Interviewer: A tryptophan sits on a strand at this site, among other aromatic residues and charged loops. What protein is it?

Designer: A bacterial VOC family protein, here paired with a nanobody. Every structure and outcome we discuss is what a prediction model expects, and real binding may differ.

Interviewer: The target sequence is: MLKLDHFGFVTKDLEKCVRFYEACLAPLGLKLTERGDGFALFGTDPKSPFLWVGTLRPETWTDQHGPGRSPLHMAFSTTDRAEVDAFHQRGLAAGGRDNGAPGPRVGAYKYYAAFLLDPDGNNIEACVREM

The starting nanobody, numbered sequentially like the target, is: QVQLQESGGGLVQAGGSLRLSCATSTHTLSRYTMAWFRQAPGKEREFVAVLLRGFRAGDYANSVKNRFTISRDNAKNTVYLQMNSLKPEDTAVYYCAAAEAIYGVFRPEFYDNWGQGTQVTVSS

Structure prediction before any mutation:
């Protein structure tokens, strides 16, 4: 079954980024598993990396590239509303900005979600789908 | 499997410099994460420096920041460790290691390919 194995992006400020993601992802079961000066990894354990963030400049970048120039949207699925609430509350306390308080969302299916902007302006969501 | 051979070690006075080389068997060195580890007598191998595949700038152990620089020369299929301002506590056997992944890079157990090591001795 195909699934997203891991994701990565470049950040303007690794310390702020790590503080934010460590706080908001902990309720979702992700933790900091590896940290250097120029990058950090989050996952469920050291052999299961999921999120890479860093300040190292990729060799393929030109002057047209930069952190936050094309803001990303990333959503983490979870299993209950309390984890979504904690994601949002902890992310706000750790330097995130509100982009949608926890609540029911109207759409093609019922779900409960919260949204934060990370230090680079990326739109980060935690959600649980409810039938 | 990539083969690795270190060279350039030796005896140097504190404050001095050495450049270690790691010759590799691959012609596509940029596809590898390359790292240096070191081992002093009676101690475990410890991380020194890493150059992630796809990046030009390295990441370093705190004890060597601003003194050591990892680099690669793709035309020569060689990785270097420039060591400046050497201290007696830098004395160790230095090992070059290679992997194709960008995770687990600070841990020796994630590297499949190792050189035989080169001795660096820093006298006071």
């Amino acid at each position: 079954m195909l699934k997203l194995d891991h994701f990565g992006f470049v950040t303007k400020d690794l310390e702020k980024c790590v503080r934010f993601y460590e706080a908001c992802l902990a309720p979702l079961g992700l933790k900091l598993t590896e940290r250097g000066d120029g990058f950090a990894l989050f996952g469920t354990d050291p052999k299961s990396p999921f999120l890479w963030v860093g300040t190292l400049r990729p060799e393929t970048w030109t002057d047209q590239h930069g952190p936050g120039r094309s803001p990303l949207h990333m959503a983490f699925s979870t299993t209950d509303r309390a984890e979504v609430d904690a994601f949002h509350q902890r992310g706000l306390a750790a330097g995130g900005r509100d982009n949608g308080a926890p609540g029911p969302r109207v759409g093609a299916y019922k779900y409960y979600a919260a949204f934060l902007l990370d230090p680079d302006g990326n739109n980060i969501e935690a959600c649980v789908r409810e039938m | 499997q990539v083969q690795l051979q270190e060279s350039g070690g030796g005896l140097v006075q504190a404050g001095g410099s050495l450049r270690l080389s790691c010759a590799t068997s691959t012609h596509t060195l940029s596809r590898y994460t390359m790292a240096w580890f070191r081992q002093a007598p009676g101690k475990e191998r410890e991380f020194v420096a890493v150059l992630l595949r796809g990046f030009r700038a390295g990441d370093y152990a705190n004890s060597v920041k601003n003194r050591f620089t990892i680099s690669r020369d793709n035309a020569k299929n060689t990785v270097y460790l420039q060591m400046n301002s050497l201290k007696p506590e830098d004395t160790a056997v230095y090992y070059c290691a290679a992997a194709e992944a960008i995770y687990g890079v600070f841990r020796p157990e994630f590297y499949d390919n190792w050189g035989q090591g080169t001795q660096v001795t820093v006298s006071s």

What does Phe55Ser/Ile102Val do?

Designer: Binder Phe55, in CDR2, rests against target Trp52, Leu56, Arg57 and Pro58, while Ile102, in CDR3, grazes target Phe39, Leu41 and Trp52. The pair ranks worse than the start, which remains the incumbent, the design each round builds on. No reliable pose emerges, though losing the large ring is a plausible cost.

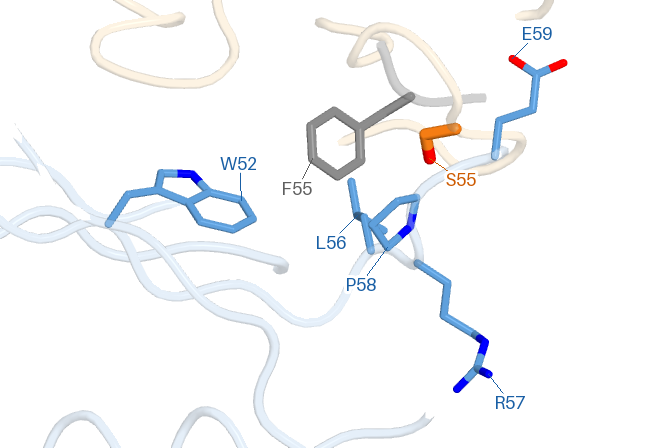
Phe55Ser, with the old side chain gray, the new one orange, and target Trp52 and Leu56 through Glu59 blue. These views use one predicted model apiece and draw its polar contacts as dashes; some don't hold up in repeat predictions, and the text doesn't count them.

Interviewer: And Leu52Asp/Ile102Ala/Gly104Tyr/Arg107Thr?

Designer: Binder Leu52, in CDR2, leans on target Phe39. In CDR3, the Gly104 backbone hydrogen-bonds to target Glu34, Ile102 makes its light contacts, and Arg107 brushes target Pro46. The calculation disfavors this set and leaves its placement uncertain. A carboxylate beside an aromatic ring may be costly, but no change is isolated.

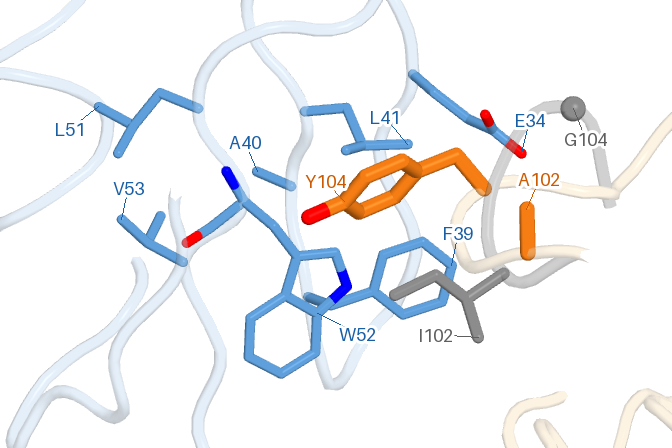
Gly104Tyr/Ile102Ala laid onto the earlier pose, near target Glu34, Phe39, Leu41 and Trp52.

Interviewer: What about Phe55Ile alone?

Designer: That replaces the ring lying against target Trp52 and the neighboring loop. It scores below the incumbent, without a dependable pose. Isoleucine is still hydrophobic, so the ring's reach or flatness probably matters in this background.

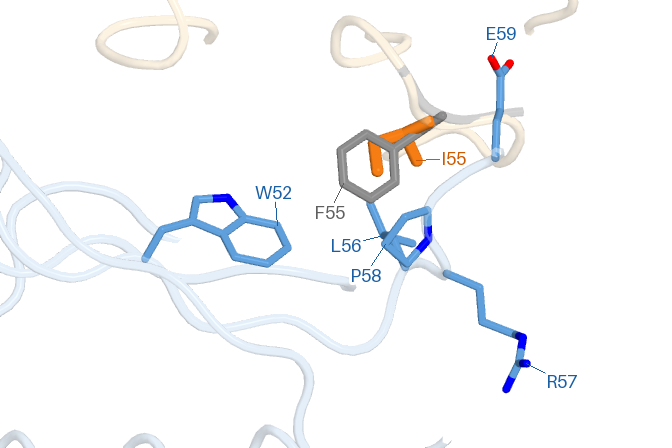
Phe55Ile beside target Trp52, Leu56, Arg57 and Pro58.

Interviewer: How does Ile102Arg/Phe106Glu fare?

Designer: Binder Ile102 makes little contact, but Phe106, also in CDR3, covers target Glu34, Arg35, Gly36 and Phe39. Predicted affinity is lower. The geometry is unresolved, so repulsion between the new glutamate and target Glu34 is only a possibility.

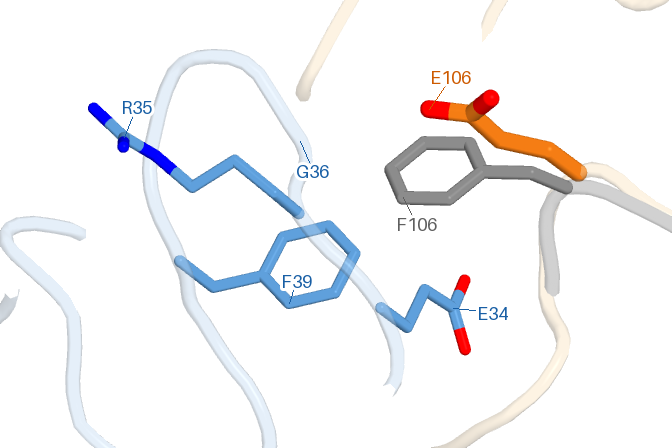
Phe106Glu with target Glu34, Arg35, Gly36 and Phe39.

Interviewer: And Leu52Tyr/Phe55Ser/Ile102Val/Gly104Ser?

Designer: Between them, the old residues meet target Phe39, the patch around Trp52, and Glu34. The combination is predicted to be deleterious. It cannot be placed with confidence, and removing the binder's Phe55 ring is one suspect among several.

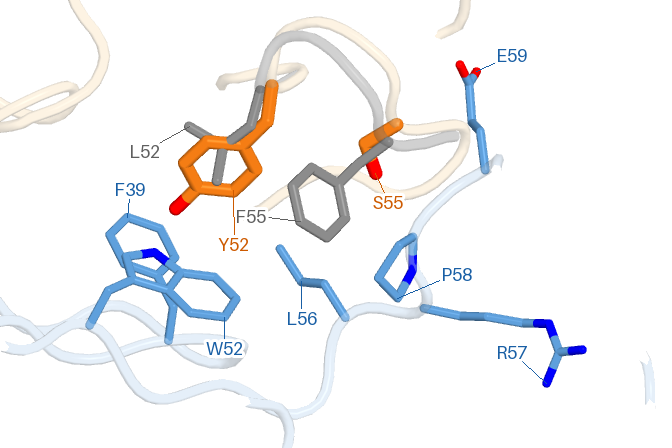
Phe55Ser/Leu52Tyr laid onto the earlier pose, near target Phe39, Trp52 and Leu56.

Interviewer: What happens with Gly54Phe/Phe55Lys/Asp59Ala/Ile102Val?

Designer: Besides the familiar positions, this alters binder Gly54, whose backbone pairs with that of target Glu59, and binder Asp59, which hydrogen-bonds to the backbone of target Asp37 and Gly38. It ranks worse. There is no trustworthy pose, but giving up both packing and hydrogen bonds in CDR2 could explain it.

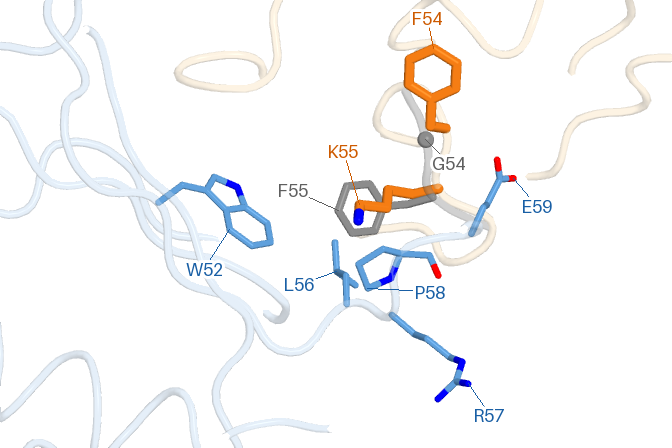
Phe55Lys/Gly54Phe laid onto the earlier pose, beside target Trp52, Pro58 and Glu59.

Interviewer: And Phe55Ile/Ala57Ser/Phe106Leu/Arg107Glu?

Designer: Both binder phenylalanines have broad contacts, whereas Ala57, in CDR2, only grazes target Leu56, as Arg107 does target Pro46. The set is predicted to be neutral, so the incumbent stays. Binder Ile55 loses target Trp52, which Leu52 picks up, Leu106 keeps only target Phe39, and Glu107 has no lasting contact. Binder Ser57 and Arg56 now hydrogen-bond to the backbone of target Arg57, perhaps offsetting the cost of Phe55Ile.

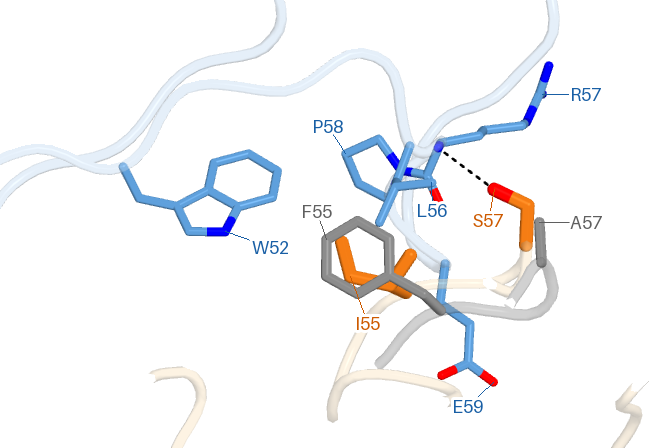
Phe55Ile/Ala57Ser with target Trp52, Leu56 and Arg57.

Interviewer: What of Phe55Ile/Val105Met?

Designer: Binder Val105 bonds through its backbone to target Glu34, and Phe55 lies against target Trp52. This pair scores below the incumbent, with no settled pose. It resembles Phe55Ile alone, so methionine apparently does not compensate.

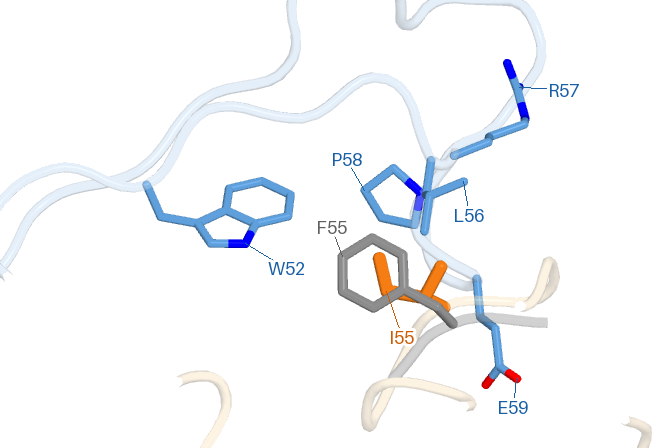
Phe55Ile near target Trp52 and Leu56 through Glu59.

Interviewer: And Ala57Asp?

Designer: The binder's alanine just reaches target Leu56. With aspartate, predicted affinity is far higher, and this becomes the incumbent. Asp57 nestles against target Leu56 and Arg57, hydrogen-bonding to that arginine's backbone and forming a salt bridge with its side chain. Binder Arg56 shifts its packing from target Glu59 to Arg57 and pairs backbones with it, despite their like charges. The acid probably secures this loop while easing that repulsion.

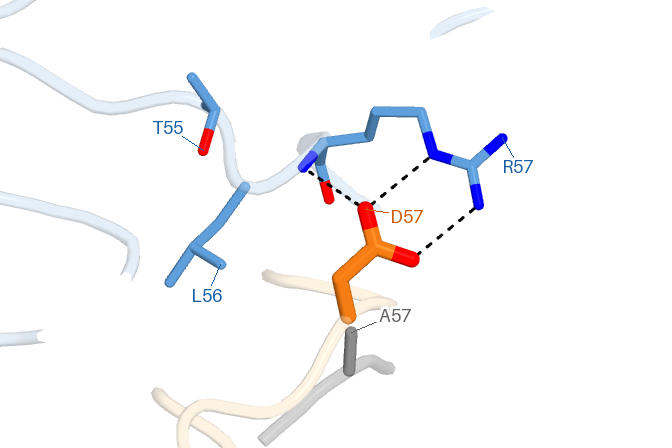
Ala57Asp beside target Thr55, Leu56 and Arg57.

Interviewer: What does Ser30Arg/Tyr103Arg do on that background?

Designer: Binder Ser30, in CDR1, has no stable contact, and Tyr103, in CDR3, rests on target Pro49. The pair is favored by the calculation and carried forward. Arg30 only brushes target Glu59, but Arg103 hydrogen-bonds to the backbone of target Pro46, Lys47 and Ser48 and lies against Lys47 and Phe50. Arginine suits exposed carbonyls, making it the likelier contributor at 103, although this round cannot separate the changes.

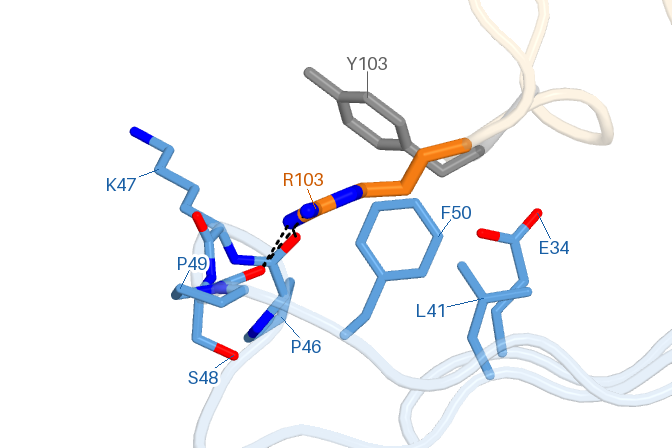
Tyr103Arg with target Leu41 and Pro46 through Phe50.

Interviewer: How about Gly54Pro/Gly104Glu?

Designer: These binder glycines make backbone hydrogen bonds to target Glu59 and Glu34, respectively. The variant ranks worse. Both bonds survive, but Glu104 brings negative charge close to target Glu34. That repulsion may be responsible, as may proline's rigidity.

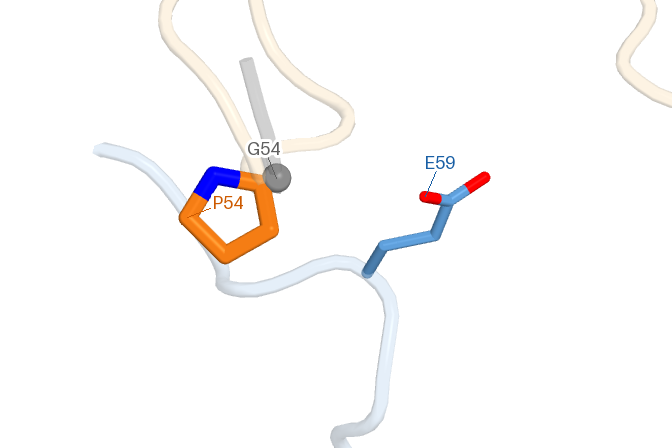
Gly54Pro beside target Glu59.

Interviewer: And Arg103Leu?

Designer: The binder's arginine holds the target backbone from Pro46 to Ser48. Leucine scores far below it. The new side chain settles against target His6, Leu41 and Pro49 but cannot donate hydrogen bonds, suggesting that hydrophobic contact is a poor substitute here.

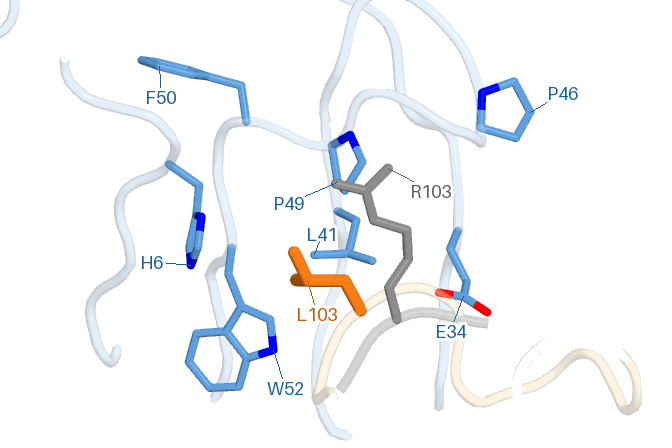
Arg103Leu among target His6, Leu41, Pro49 and Phe50.

Interviewer: What about Arg103Gly?

Designer: This removes the same side chain from the target loop and Phe50. It is predicted to be deleterious, though less severely than leucine. Glycine merely skims target Glu34 and Leu41. Lost hydrogen bonds would fit both results, but the contacts don't explain why leucine costs more.

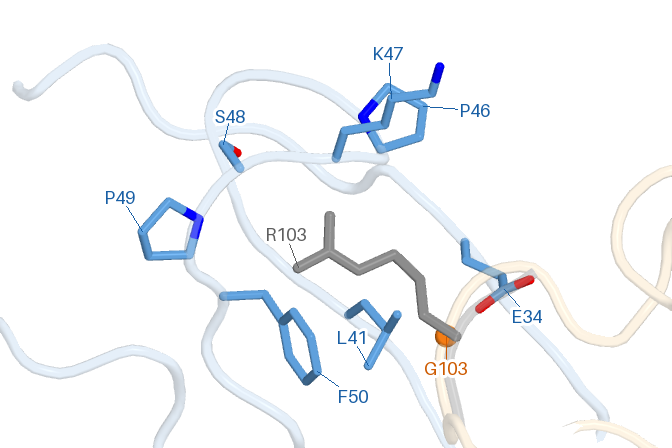
Arg103Gly with target Glu34, Leu41 and Pro46 through Phe50.

Interviewer: And Asp57Met/Ile102Tyr/Arg103Tyr/Val105Asn?

Designer: In the incumbent, Asp57 engages target Arg57, Ile102 touches target Phe50, Arg103 holds its loop, and Val105 bonds to target Glu34. Predicted affinity is far lower. Met57 just grazes target Leu56, Tyr102 loses contact, Tyr103 moves to target His6, Leu41 and Trp52, and Asn105 touches Glu34 without the bond. Binder Arg56 also releases target Arg57. So much lost hydrogen bonding probably outweighs a new salt bridge from binder Arg107 to target Glu34.

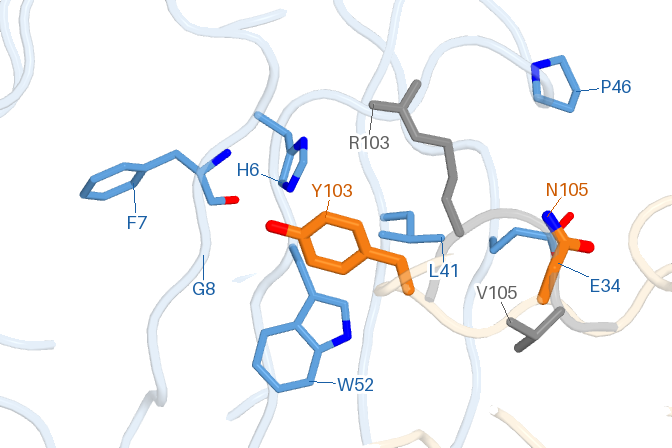
Arg103Tyr/Val105Asn, with the old binder laid onto the new pose, near target His6, Glu34, Leu41 and Trp52.

Interviewer: How does Gly54Tyr/Ala99Lys/Ile102Leu/Phe106Leu compare?

Designer: Binder Gly54 pairs with target Glu59, Ala99 in CDR3 has no lasting contact, Ile102 meets target Phe50, and Phe106 spans target Glu34 to Gly36 plus Phe39. The set ranks better and becomes the incumbent. Tyr54 keeps the backbone bond, Lys99 finds no steady partner, Leu102 touches only lightly, and Leu106 retains just target Phe39. Binder Arg103 even loses its bond to target Lys47. These contacts don't explain the gain, and no single change can take credit.

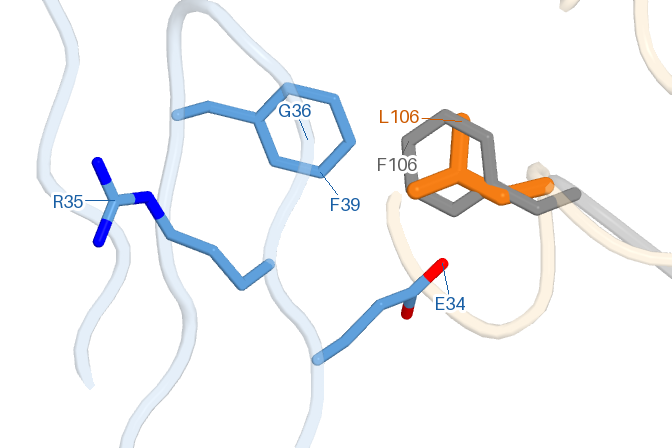
Phe106Leu beside target Glu34, Arg35, Gly36 and Phe39.

Interviewer: And Asp59Glu?

Designer: Binder Asp59 bonds to the backbone of target Asp37 and Gly38, despite the nearby like charge, and touches Phe39. The longer acid is disfavored by the calculation. It keeps those bonds and adds contact with target Gly36, while binder Arg103 loses target Leu41. The cause is unclear, though the extra flexibility may suit this turn less well.

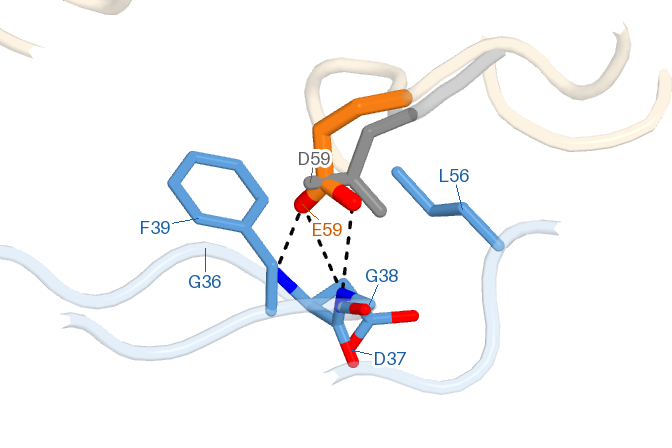
Asp59Glu with target Gly36, Asp37, Gly38 and Phe39.

Interviewer: What about Asp57Glu/Asp59Glu/Arg103Ser/Val105Thr?

Designer: The binder's two aspartates and arginine each bond to a target loop's backbone, while Val105 meets target Glu34 and Phe39. This variant ranks far worse. Both glutamates keep the backbone bonds and Thr105 adds a bond to target Glu34, but Ser103 only touches target Pro49, and binder Arg72 loses its salt bridge to target Glu59. The earlier single changes point to losing Arg103 and lengthening Asp59 as likely costs.

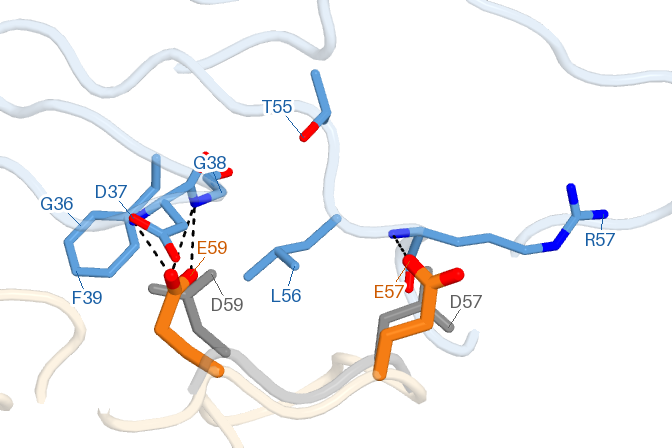
Asp59Glu/Asp57Glu near target Asp37, Gly38, Leu56 and Arg57.

Interviewer: And Tyr54His?

Designer: Binder Tyr54 pairs backbones with target Glu59. The change is predicted to be neutral, and tyrosine stays. Histidine makes the same bond, which presumably depends little on which ring is attached.

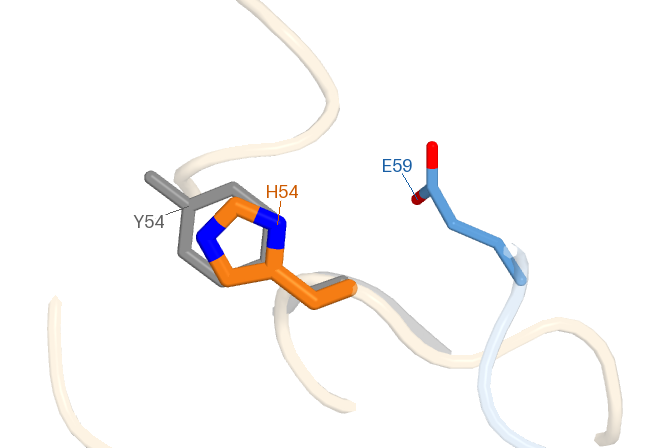
Tyr54His beside target Glu59.

Interviewer: Which design comes out best overall?

Designer: The one carrying Ser30Arg/Gly54Tyr/Ala57Asp/Ala99Lys/Ile102Leu/Tyr103Arg/Phe106Leu. It ranks far better than the start, and its predicted interface is confident.

Its sequence is: QVQLQESGGGLVQAGGSLRLSCATSTHTLRRYTMAWFRQAPGKEREFVAVLLRYFRDGDYANSVKNRFTISRDNAKNTVYLQMNSLKPEDTAVYYCAAKEALRGVLRPEFYDNWGQGTQVTVSS

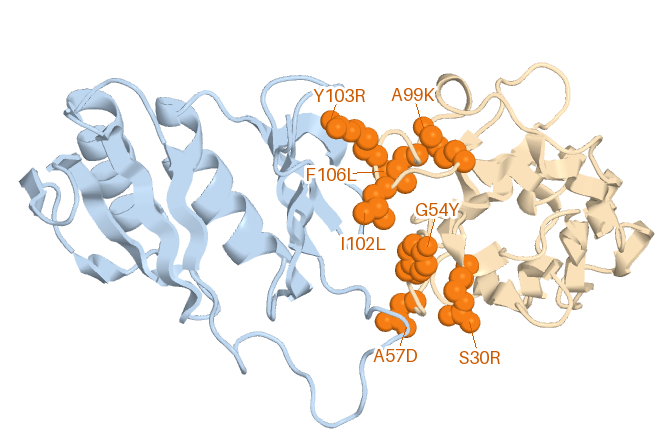
The whole final complex, with the target pale blue, the binder pale orange, and side chains that differ from the start as orange spheres.

Interviewer: So what does this target want from a binder?

Designer: The predictions favor polar side chains that hydrogen-bond to its loop backbones. Binder Asp57 does this at target Arg57, although its salt bridge does not persist in the final model. Binder Arg103 reaches target Pro46 and Ser48, and binder Asp59 fits the turn at target Asp37 and Gly38.

Around these, the favored design has an aromatic Phe55 and a leucine at 52 against target Trp52, with hydrophobic residues at 105 and 106 on target Phe39. The binder backbone at 104 and 105 bonds to target Glu34, and at 54 and 56 to the target loop around Glu59, with tyrosine or histidine acceptable at 54. Positive charges meet the target's acids: framework Lys65 at Asp37, and Arg30 and framework Arg72 at Glu59, though none is tested alone.

The predictions argue against replacing binder Arg103, particularly with leucine, lengthening Asp59, or removing the Phe55 ring without compensation. More tentatively, since those changes come in groups, they disfavor acids at binder positions 104 and 106, near target Glu34.